Designing a minibinder against a Halorussus TumE family protein

The target is a toxin-antitoxin system TumE family protein from Halorussus.

Target sequence: MNLENNPRFEFRDGSFVEVSVTRVPESQIHDLGIKYSFQFVNPDGTPVLRYDNAHGVHERHEGDGDGAPIEYEGNVEAHLERFFDEVEELRR

Starting binder: QYDYRVRMELKNADGDEPADKLLFDLRREAGDDKVVVEAFVIDEDGDVTPDTFLYDFPDADFEDLKEKIAKEYPNFRFALFALRLAFRRLRR

The two are predicted to dock like this:
Amino acid sequence: MNLENNPRFEFRDGSFVEVSVTRVPESQIHDLGIKYSFQFVNPDGTPVLRYDNAHGVHERHEGDGDGAPIEYEGNVEAHLERFFDEVEELRR
Amino acid sequence: QYDYRVRMELKNADGDEPADKLLFDLRREAGDDKVVVEAFVIDEDGDVTPDTFLYDFPDADFEDLKEKIAKEYPNFRFALFALRLAFRRLRR
Repeated sequence: MNLENNPRFEFRDGSFVEVSVTRVPESQIHDLGIKYSFQFVNPDGTPVLRYDNAHGVHERHEGDGDGAPIEYEGNVEAHLERFFDEVEELRR
Repeated sequence: QYDYRVRMELKNADGDEPADKLLFDLRREAGDDKVVVEAFVIDEDGDVTPDTFLYDFPDADFEDLKEKIAKEYPNFRFALFALRLAFRRLRR
């Protein structure tokens, strides 16, 4: 999937998820030819959760913390669904 | 009045503001198997085009929503994916 819009999913309390997916040249760093970032942000603007592959590995970040490896769900849509599952758990 | 709002901006090829914005407010009506979707397009001048309109969907599969959105908003290709996620979360 090639995303040309950076959708923002806004919740009633003012928190939101922002999604970015960009086609990039295939390389050892981005062997899938995509670069993605999913970020969940508190109403006051502080980050809560992020999935990204900016450094060639699939990472999960809590807050402003360092990334930890996570398993990629095989495609960007499934990976985003996992992200939303976790966001909904955090919002409960 | 929404459970989810999906906000998208068209990517401006030259990076200039303003860009069109697409907003969908989604909610499930209490005691009902309907998902209500309100859609708004805010153009580059800040005007709503087309006029705000409302979709009522029974607790039907995503394909009916997909067909309506693809017809009404062909320039927002990611909208269908984002709306699929929101719609599934409301139906659970």

Every structure and binding outcome here comes from prediction, not measurement.

The first trial combines E9F, L23I and Y73F, which probably leave the binder holding the target less tightly. Binder E9, on the first strand, only grazes the target's E4 to N6 loop, while L23 and Y73 make no steady contact. The variant cannot be placed with confidence, so contacts do not explain the loss. The starting design remains the parent.

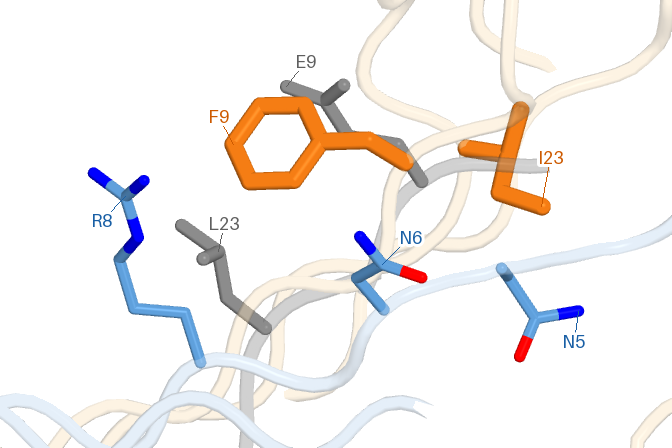
E9F and L23I are shown with target N5, N6 and R8, with old side chains gray, new ones orange and target residues blue. In every panel, a dashed line is a polar contact in that particular model; a bond that most other predictions lack is treated as absent in the text.

Checked in silico, D3E, N75G and F78Q together look like an upgrade. On the binder's second helix, F78 lies against target M1, L3, P7 and V19; glutamine keeps L3 and hydrogen bonds to the N2 backbone. Binder position 3 gives up its salt bridge to target R12, loop position 75 stops brushing target N5, and binder R89 gains a salt bridge to target E81. An amide may suit the target's N-terminal loop, but no edit is isolated. All three carry forward.

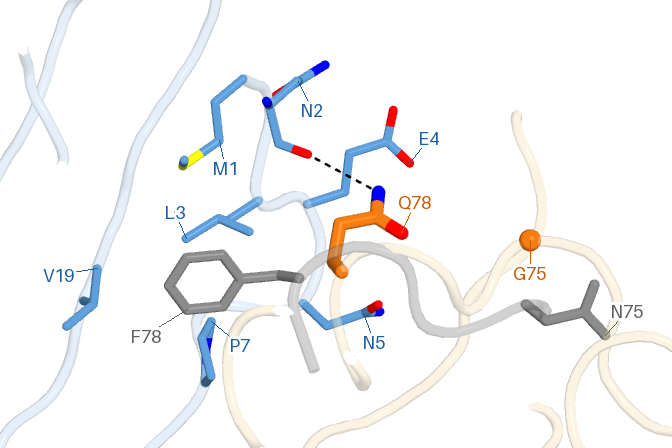
F78Q and N75G are shown with target M1, N2, L3, N5, P7 and V19.

What V6I, L85I and R89M produce is weaker predicted binding. Binder position 6 still meets target F9. On the helix, I85 keeps target F84 but exchanges F9 and L80 for E81, and M89 touches target F84 and E88 without arginine's salt bridges to E81 and D85. Binder R88 picks up target D85, yet poorer hydrophobic packing or lost charge pairing may outweigh that. The parent stays.

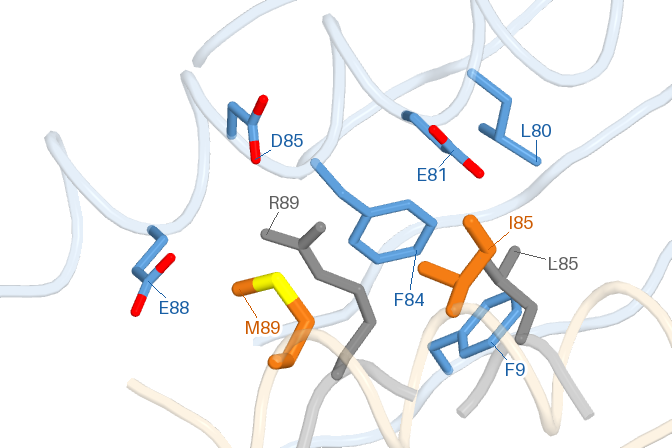
L85I and R89M are shown with target F9, L80, E81, F84, D85 and E88.

Per the model, R7Y probably lowers affinity. This binder strand residue pairs its backbone with target R8 while its side chain forms a salt bridge to target E10. Tyrosine preserves the backbone pairing, but turns its packing and hydrogen bonding toward R8. I infer that these do not replace the charge pair with E10, and R7 is kept.

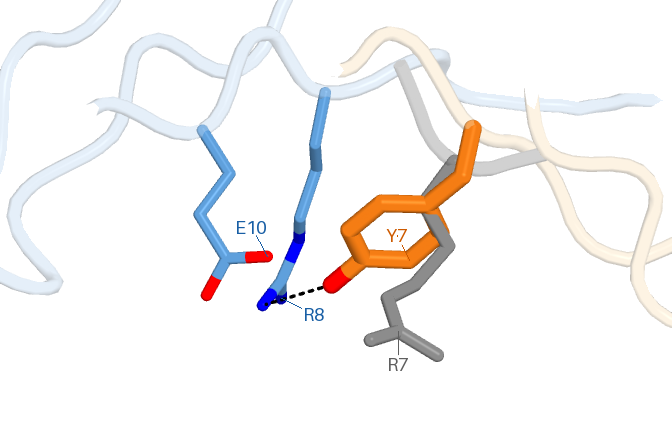
R7Y is shown with target R8 and E10.

As a result of L85K, predicted affinity falls sharply. Binder L85 sits among target F9, L80 and F84, a hydrophobic patch spanning strand and helix. The variant has no reliable docking arrangement to inspect, but the cost of burying a charged amine there is a plausible cause. The edit is dropped.

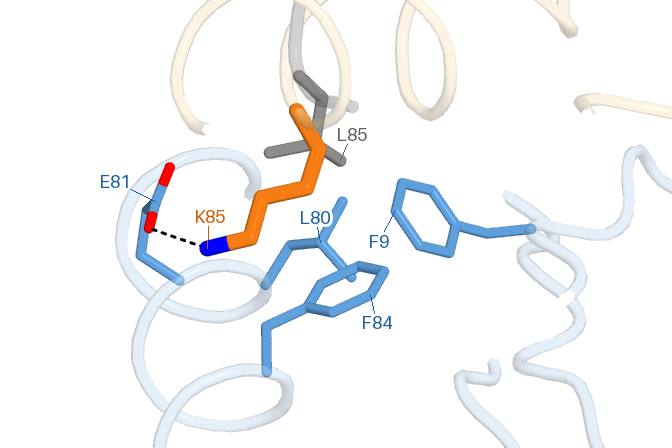
L85K is shown with target F9, L80, E81 and F84.

Together, E3W, F81H and A86N probably leave the binder attached far less tightly. In the parent, E3 only skims the target strand, F81 rests against target M1, L3, E77 and L80, and A86 meets target F9. Making those helix positions more polar could spoil the hydrophobic face, although the variant's placement is uncertain and the edits cannot be separated. None is kept.

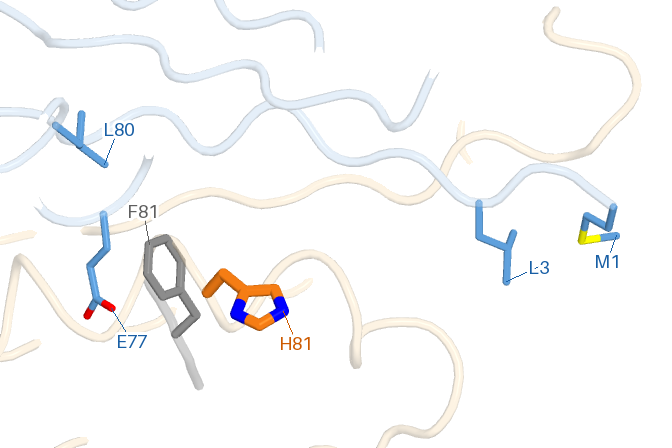
F81H is shown with target M1, L3, E77 and L80.

In silico, F76L with R89H looks like a large downgrade. Binder F76, in a loop, hardly reaches target N5, whereas R89 lies on target F84 and pairs with E81 and D85. A shorter, mostly neutral histidine would struggle to reproduce those salt bridges, but without a dependable complex that is conjecture. The parent is unchanged.

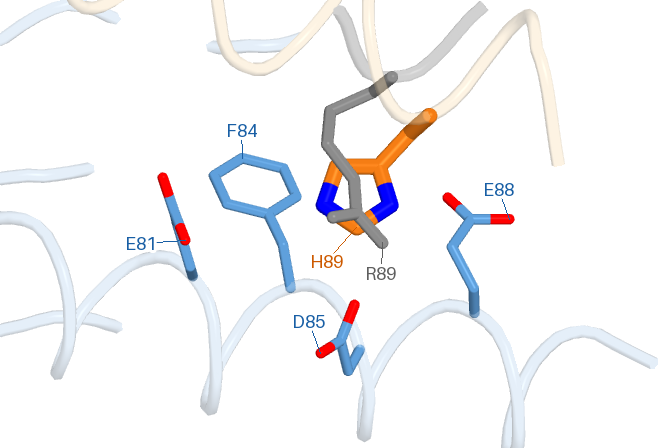
R89H is shown with target E81, F84, D85 and E88.

R7W and A86F produce much weaker predicted binding. Tryptophan removes the charge that binder R7 offers target E10, and phenylalanine adds a ring where the small A86 already touches target F9. Either lost pairing or crowding could matter; the model settles on no convincing arrangement, and both edits are discarded.

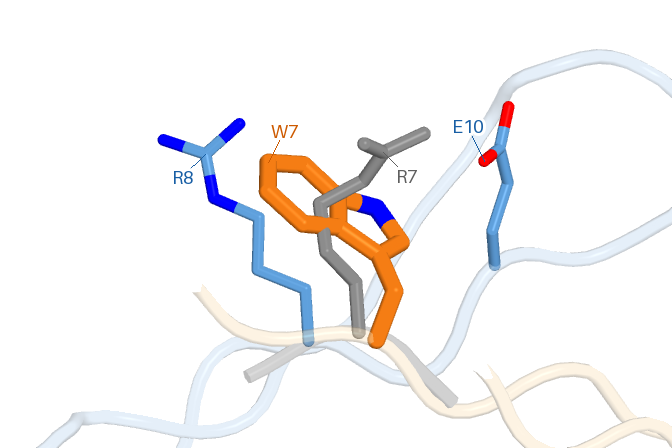
R7W is shown with target R8 and E10.

According to the model, A82L probably boosts affinity. Alanine at this binder helix position reaches target P7 and F9, and leucine extends that to V19 and F84, apparently filling hydrophobic space between the target's sheet and helix. Binder E3 also gains backbone pairing and a salt bridge with target R12. Binder Y4 trades its hydrogen bond to target E88 for contact with F9, which binder V6 and L85 relinquish. This single edit earns the credit and joins the parent.

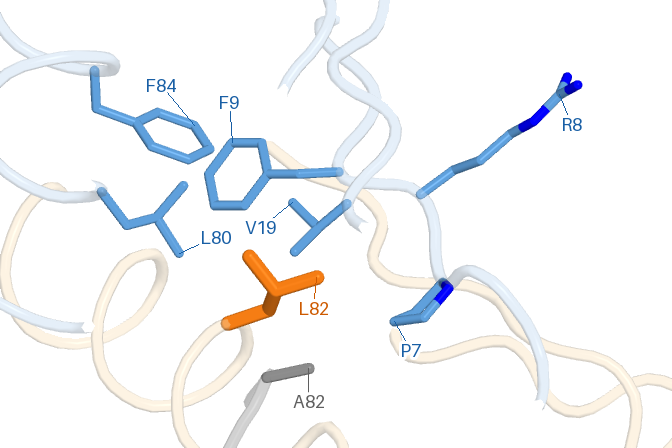
A82L is shown with target P7, R8, F9, V19, L80 and F84.

With R7Q, L10H and R89I, computed affinity decreases greatly. Binder Q7 holds the backbone pairing with target R8 but loses the E10 salt bridge, and I89 touches target F84 and E88 but cannot pair with D85. Binder loop position 10 remains marginal. The links from binder E3 to target R12 by salt bridge and from L82 to target V19 also go. Accumulated loss of charge pairs is a reasonable reading, and the parent stands.

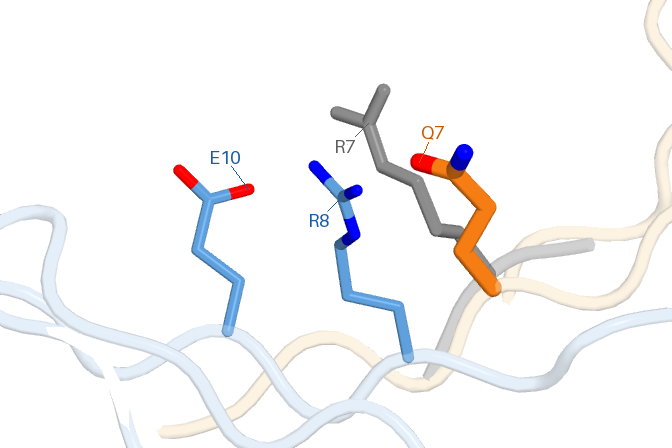
R7Q is shown with target R8 and E10.

Q78H, L85H and R89N probably loosen the binder's grip. Along its helix, H78 finds target P7, H85 keeps target F84 while swapping L80 and E81 for F9, and N89 replaces the salt bridge to target D85 with a hydrogen bond to E88. Binder K11 reaches target L3, but E3 loses its backbone pairing with target R12. The new polar groups may suit this largely hydrophobic surface poorly. None carries forward.

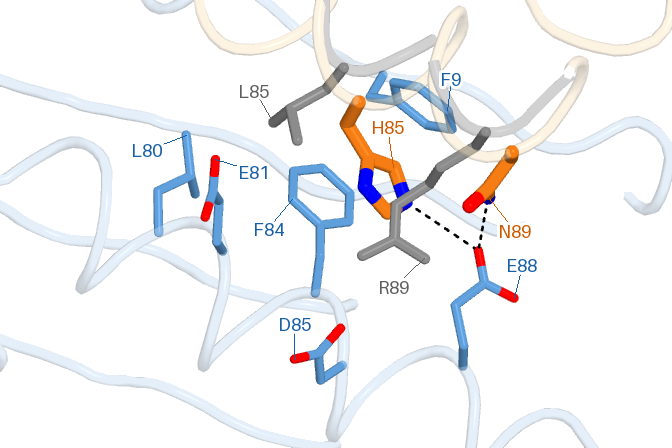
L85H and R89N are shown with target F9, L80, E81, F84, D85 and E88.

Checked computationally on its own, F81H looks like a downgrade. Binder F81 leans on E77 and L80 of the target helix, which the smaller, more polar histidine scarcely reaches. Farther away, binder E3 loses both backbone pairing and salt bridge with target R12. A hydrophobic ring seems to seat the helices together better, and F81 stays.

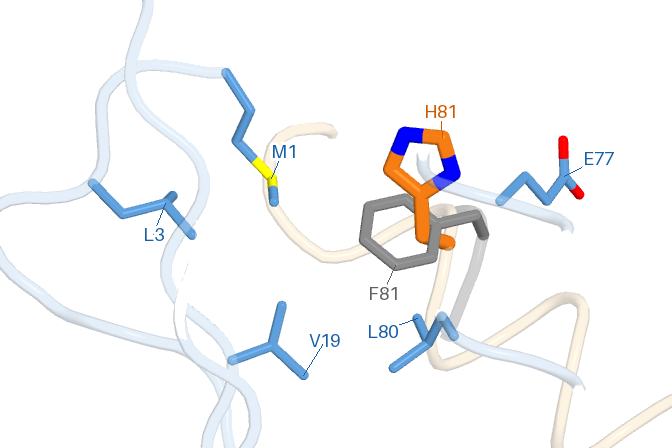
F81H is shown with target M1, L3, V19, E77 and L80.

What Q78M and R89W produce is tighter predicted binding. Binder Q78 by now only grazes target L3, whereas methionine reaches V19 and V21 on the target sheet. W89 gives up the salt bridge to target D85, keeps F84 and spreads across F9, F11 and E88. Binder R77 gains a salt bridge to target E77, and F81 adds target E81, while L85 leaves target L80 and E81. Both edits plausibly bury more hydrophobic surface, though their shares are unknown. This becomes the parent.

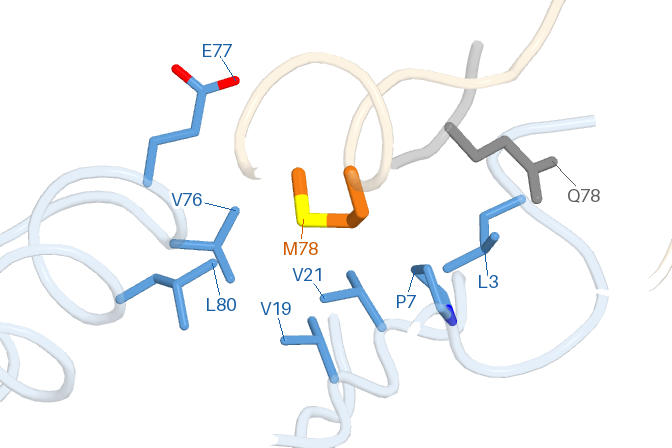
Q78M is shown with target L3, P7, V19, V21 and L80, with the old binder laid onto the new pose.

Per the model, E9R probably lowers affinity a great deal. On the binder strand, E9 lies against target N5 with a hydrogen bond involving the backbone; arginine only brushes target E4 and N5. Binder F81 also loses target F84. The charge reversal may unsettle this end of the strand, near target R8, but the contacts hardly account for so large a drop. E9 is retained.

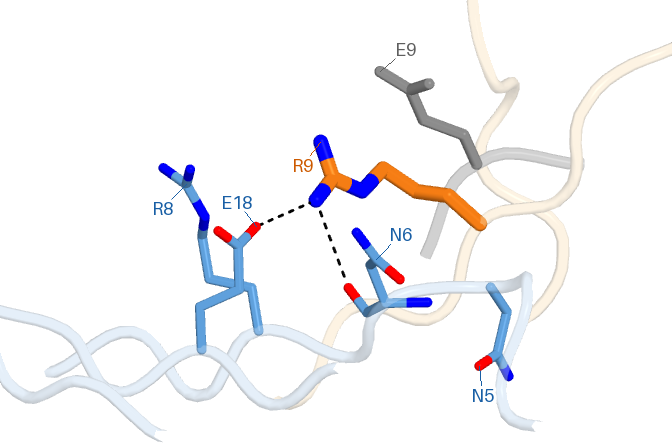
E9R is shown with target N5, N6, R8 and E18.

As a result of E3K and R92E, expected affinity decreases. Binder position 3 loses its backbone pairing and salt bridge with target R12, and the C-terminal residue 92 loses its salt bridge to target E88. Each reversal presents a like charge to a former partner, which probably outweighs a new hydrogen bond from binder Q1 to target R12. Neither is adopted.

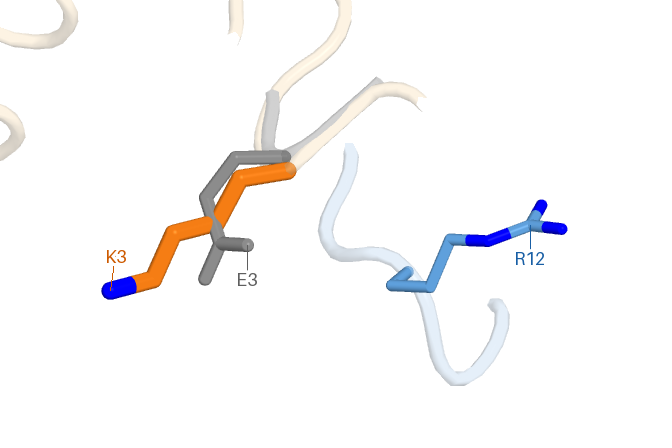
E3K is shown with target R12.

E9R, D20Y and F81H probably leave the binder holding on much less tightly. Binder R9 touches target N5 without the hydrogen bond, and loop position 20 has no steady contact before or after. H81 hydrogen bonds to target E81 and stays on E77, but loses the hydrophobic L80 and F84. The result fits the separate predictions for E9R and F81H and says little about D20Y. The parent stays.

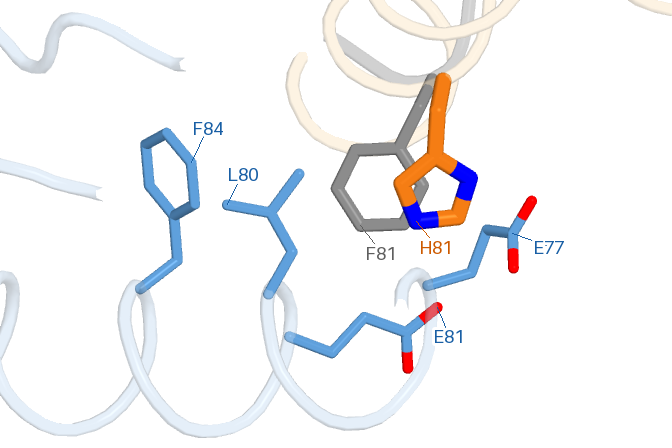
F81H is shown with target E77, L80, E81 and F84.

Checked in silico, W89Y looks like a major downgrade. Tyrosine at this end of the binder helix still meets target F9, F84 and E88, but misses F11. Binder F81 also loses target F84, and L85 loses target F9. Aromatic character alone seems insufficient, with the larger indole needed to span the cluster. W89 is kept.

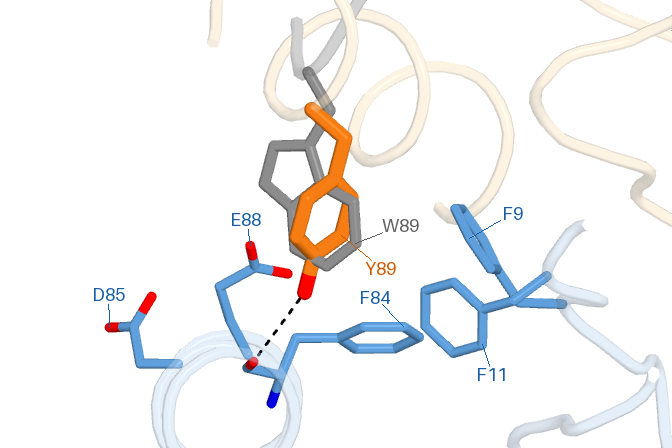
W89Y is shown with target F9, F11, F84, D85 and E88.

What E3L produces is far weaker modelled binding. Leucine maintains the binder strand's backbone pairing with target R12 but cannot form the salt bridge, and binder F81 again loses target F84. This suggests that the carboxylate matters in this parent, though the contacts do not explain why leucine fares worse than the earlier variant containing lysine. E3 remains.

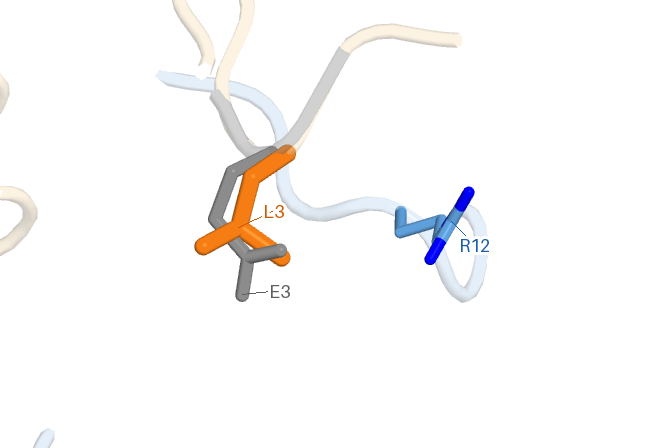
E3L is shown with target R12.

By the model's account, E3L, R7Y and W89L probably reduce affinity steeply. The binder strand keeps its backbone pairing with target R12 and R8 but loses the salt bridges to R12 and E10, along with the hydrogen bond to N5. Binder L89 retains target F9 and E88 while missing F11 and F84. A new contact between binder M78 and target P7 appears too little to compensate, and the edits are dropped.

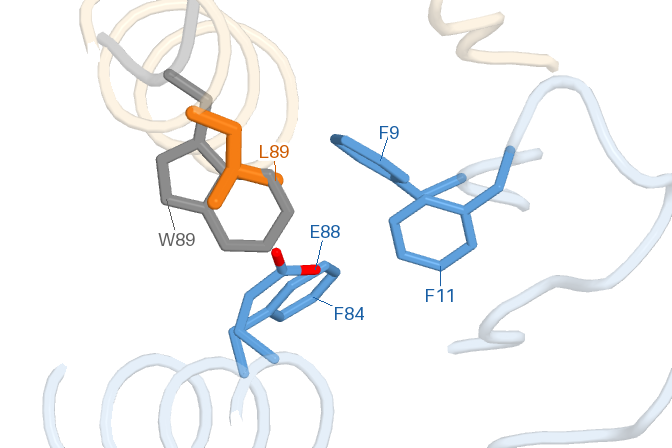
W89L is shown with target F9, F11, F84 and E88.

The best design is the one from the Q78M and R89W trial. Relative to the start it carries D3E, N75G, F78M, A82L and R89W, and it is predicted to bind far better, with a confidently modelled interface.

Final binder: QYEYRVRMELKNADGDEPADKLLFDLRREAGDDKVVVEAFVIDEDGDVTPDTFLYDFPDADFEDLKEKIAKEYPGFRMALFLLRLAFRWLRR

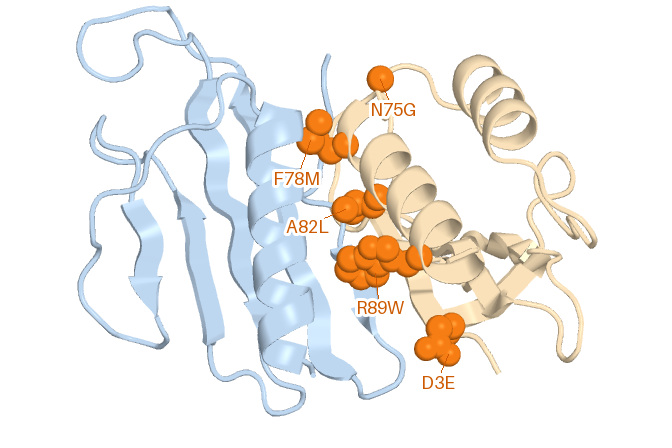
The whole final complex is shown with the target pale blue, the binder pale orange and side chains that differ from the start as orange spheres.

The predictions favor a binder that pairs a strand with the target's R8 to R12 stretch and matches its charges. That means binder E3 opposite target R12, R7 reaching target E10, and E9 beside target N5, with binder R5 adding backbone pairing and Y4 and V6 covering target F9. Variants that keep the backbone pairing but remove the charge at binder position 3 or 7 still fare worse.

They also favor a helix that fills the hydrophobic surface between the target's sheet and helix. The clearest evidence is for leucine at binder position 82, reaching target P7, F9, V19 and F84; phenylalanine at 81, against target L80; and tryptophan at 89, spanning target F9, F11 and F84. Binder L85 and a small A86 complete this face, along with M78 on target V19 and V21, although methionine is never tested alone. Around the rim, binder R77, R84, R88 and R92 pair with target E77, E81 and E88. The predictions argue against polar or charged side chains at binder positions 81 and 85, anything smaller tried in place of W89, and neutralizing or reversing the charges along the strand.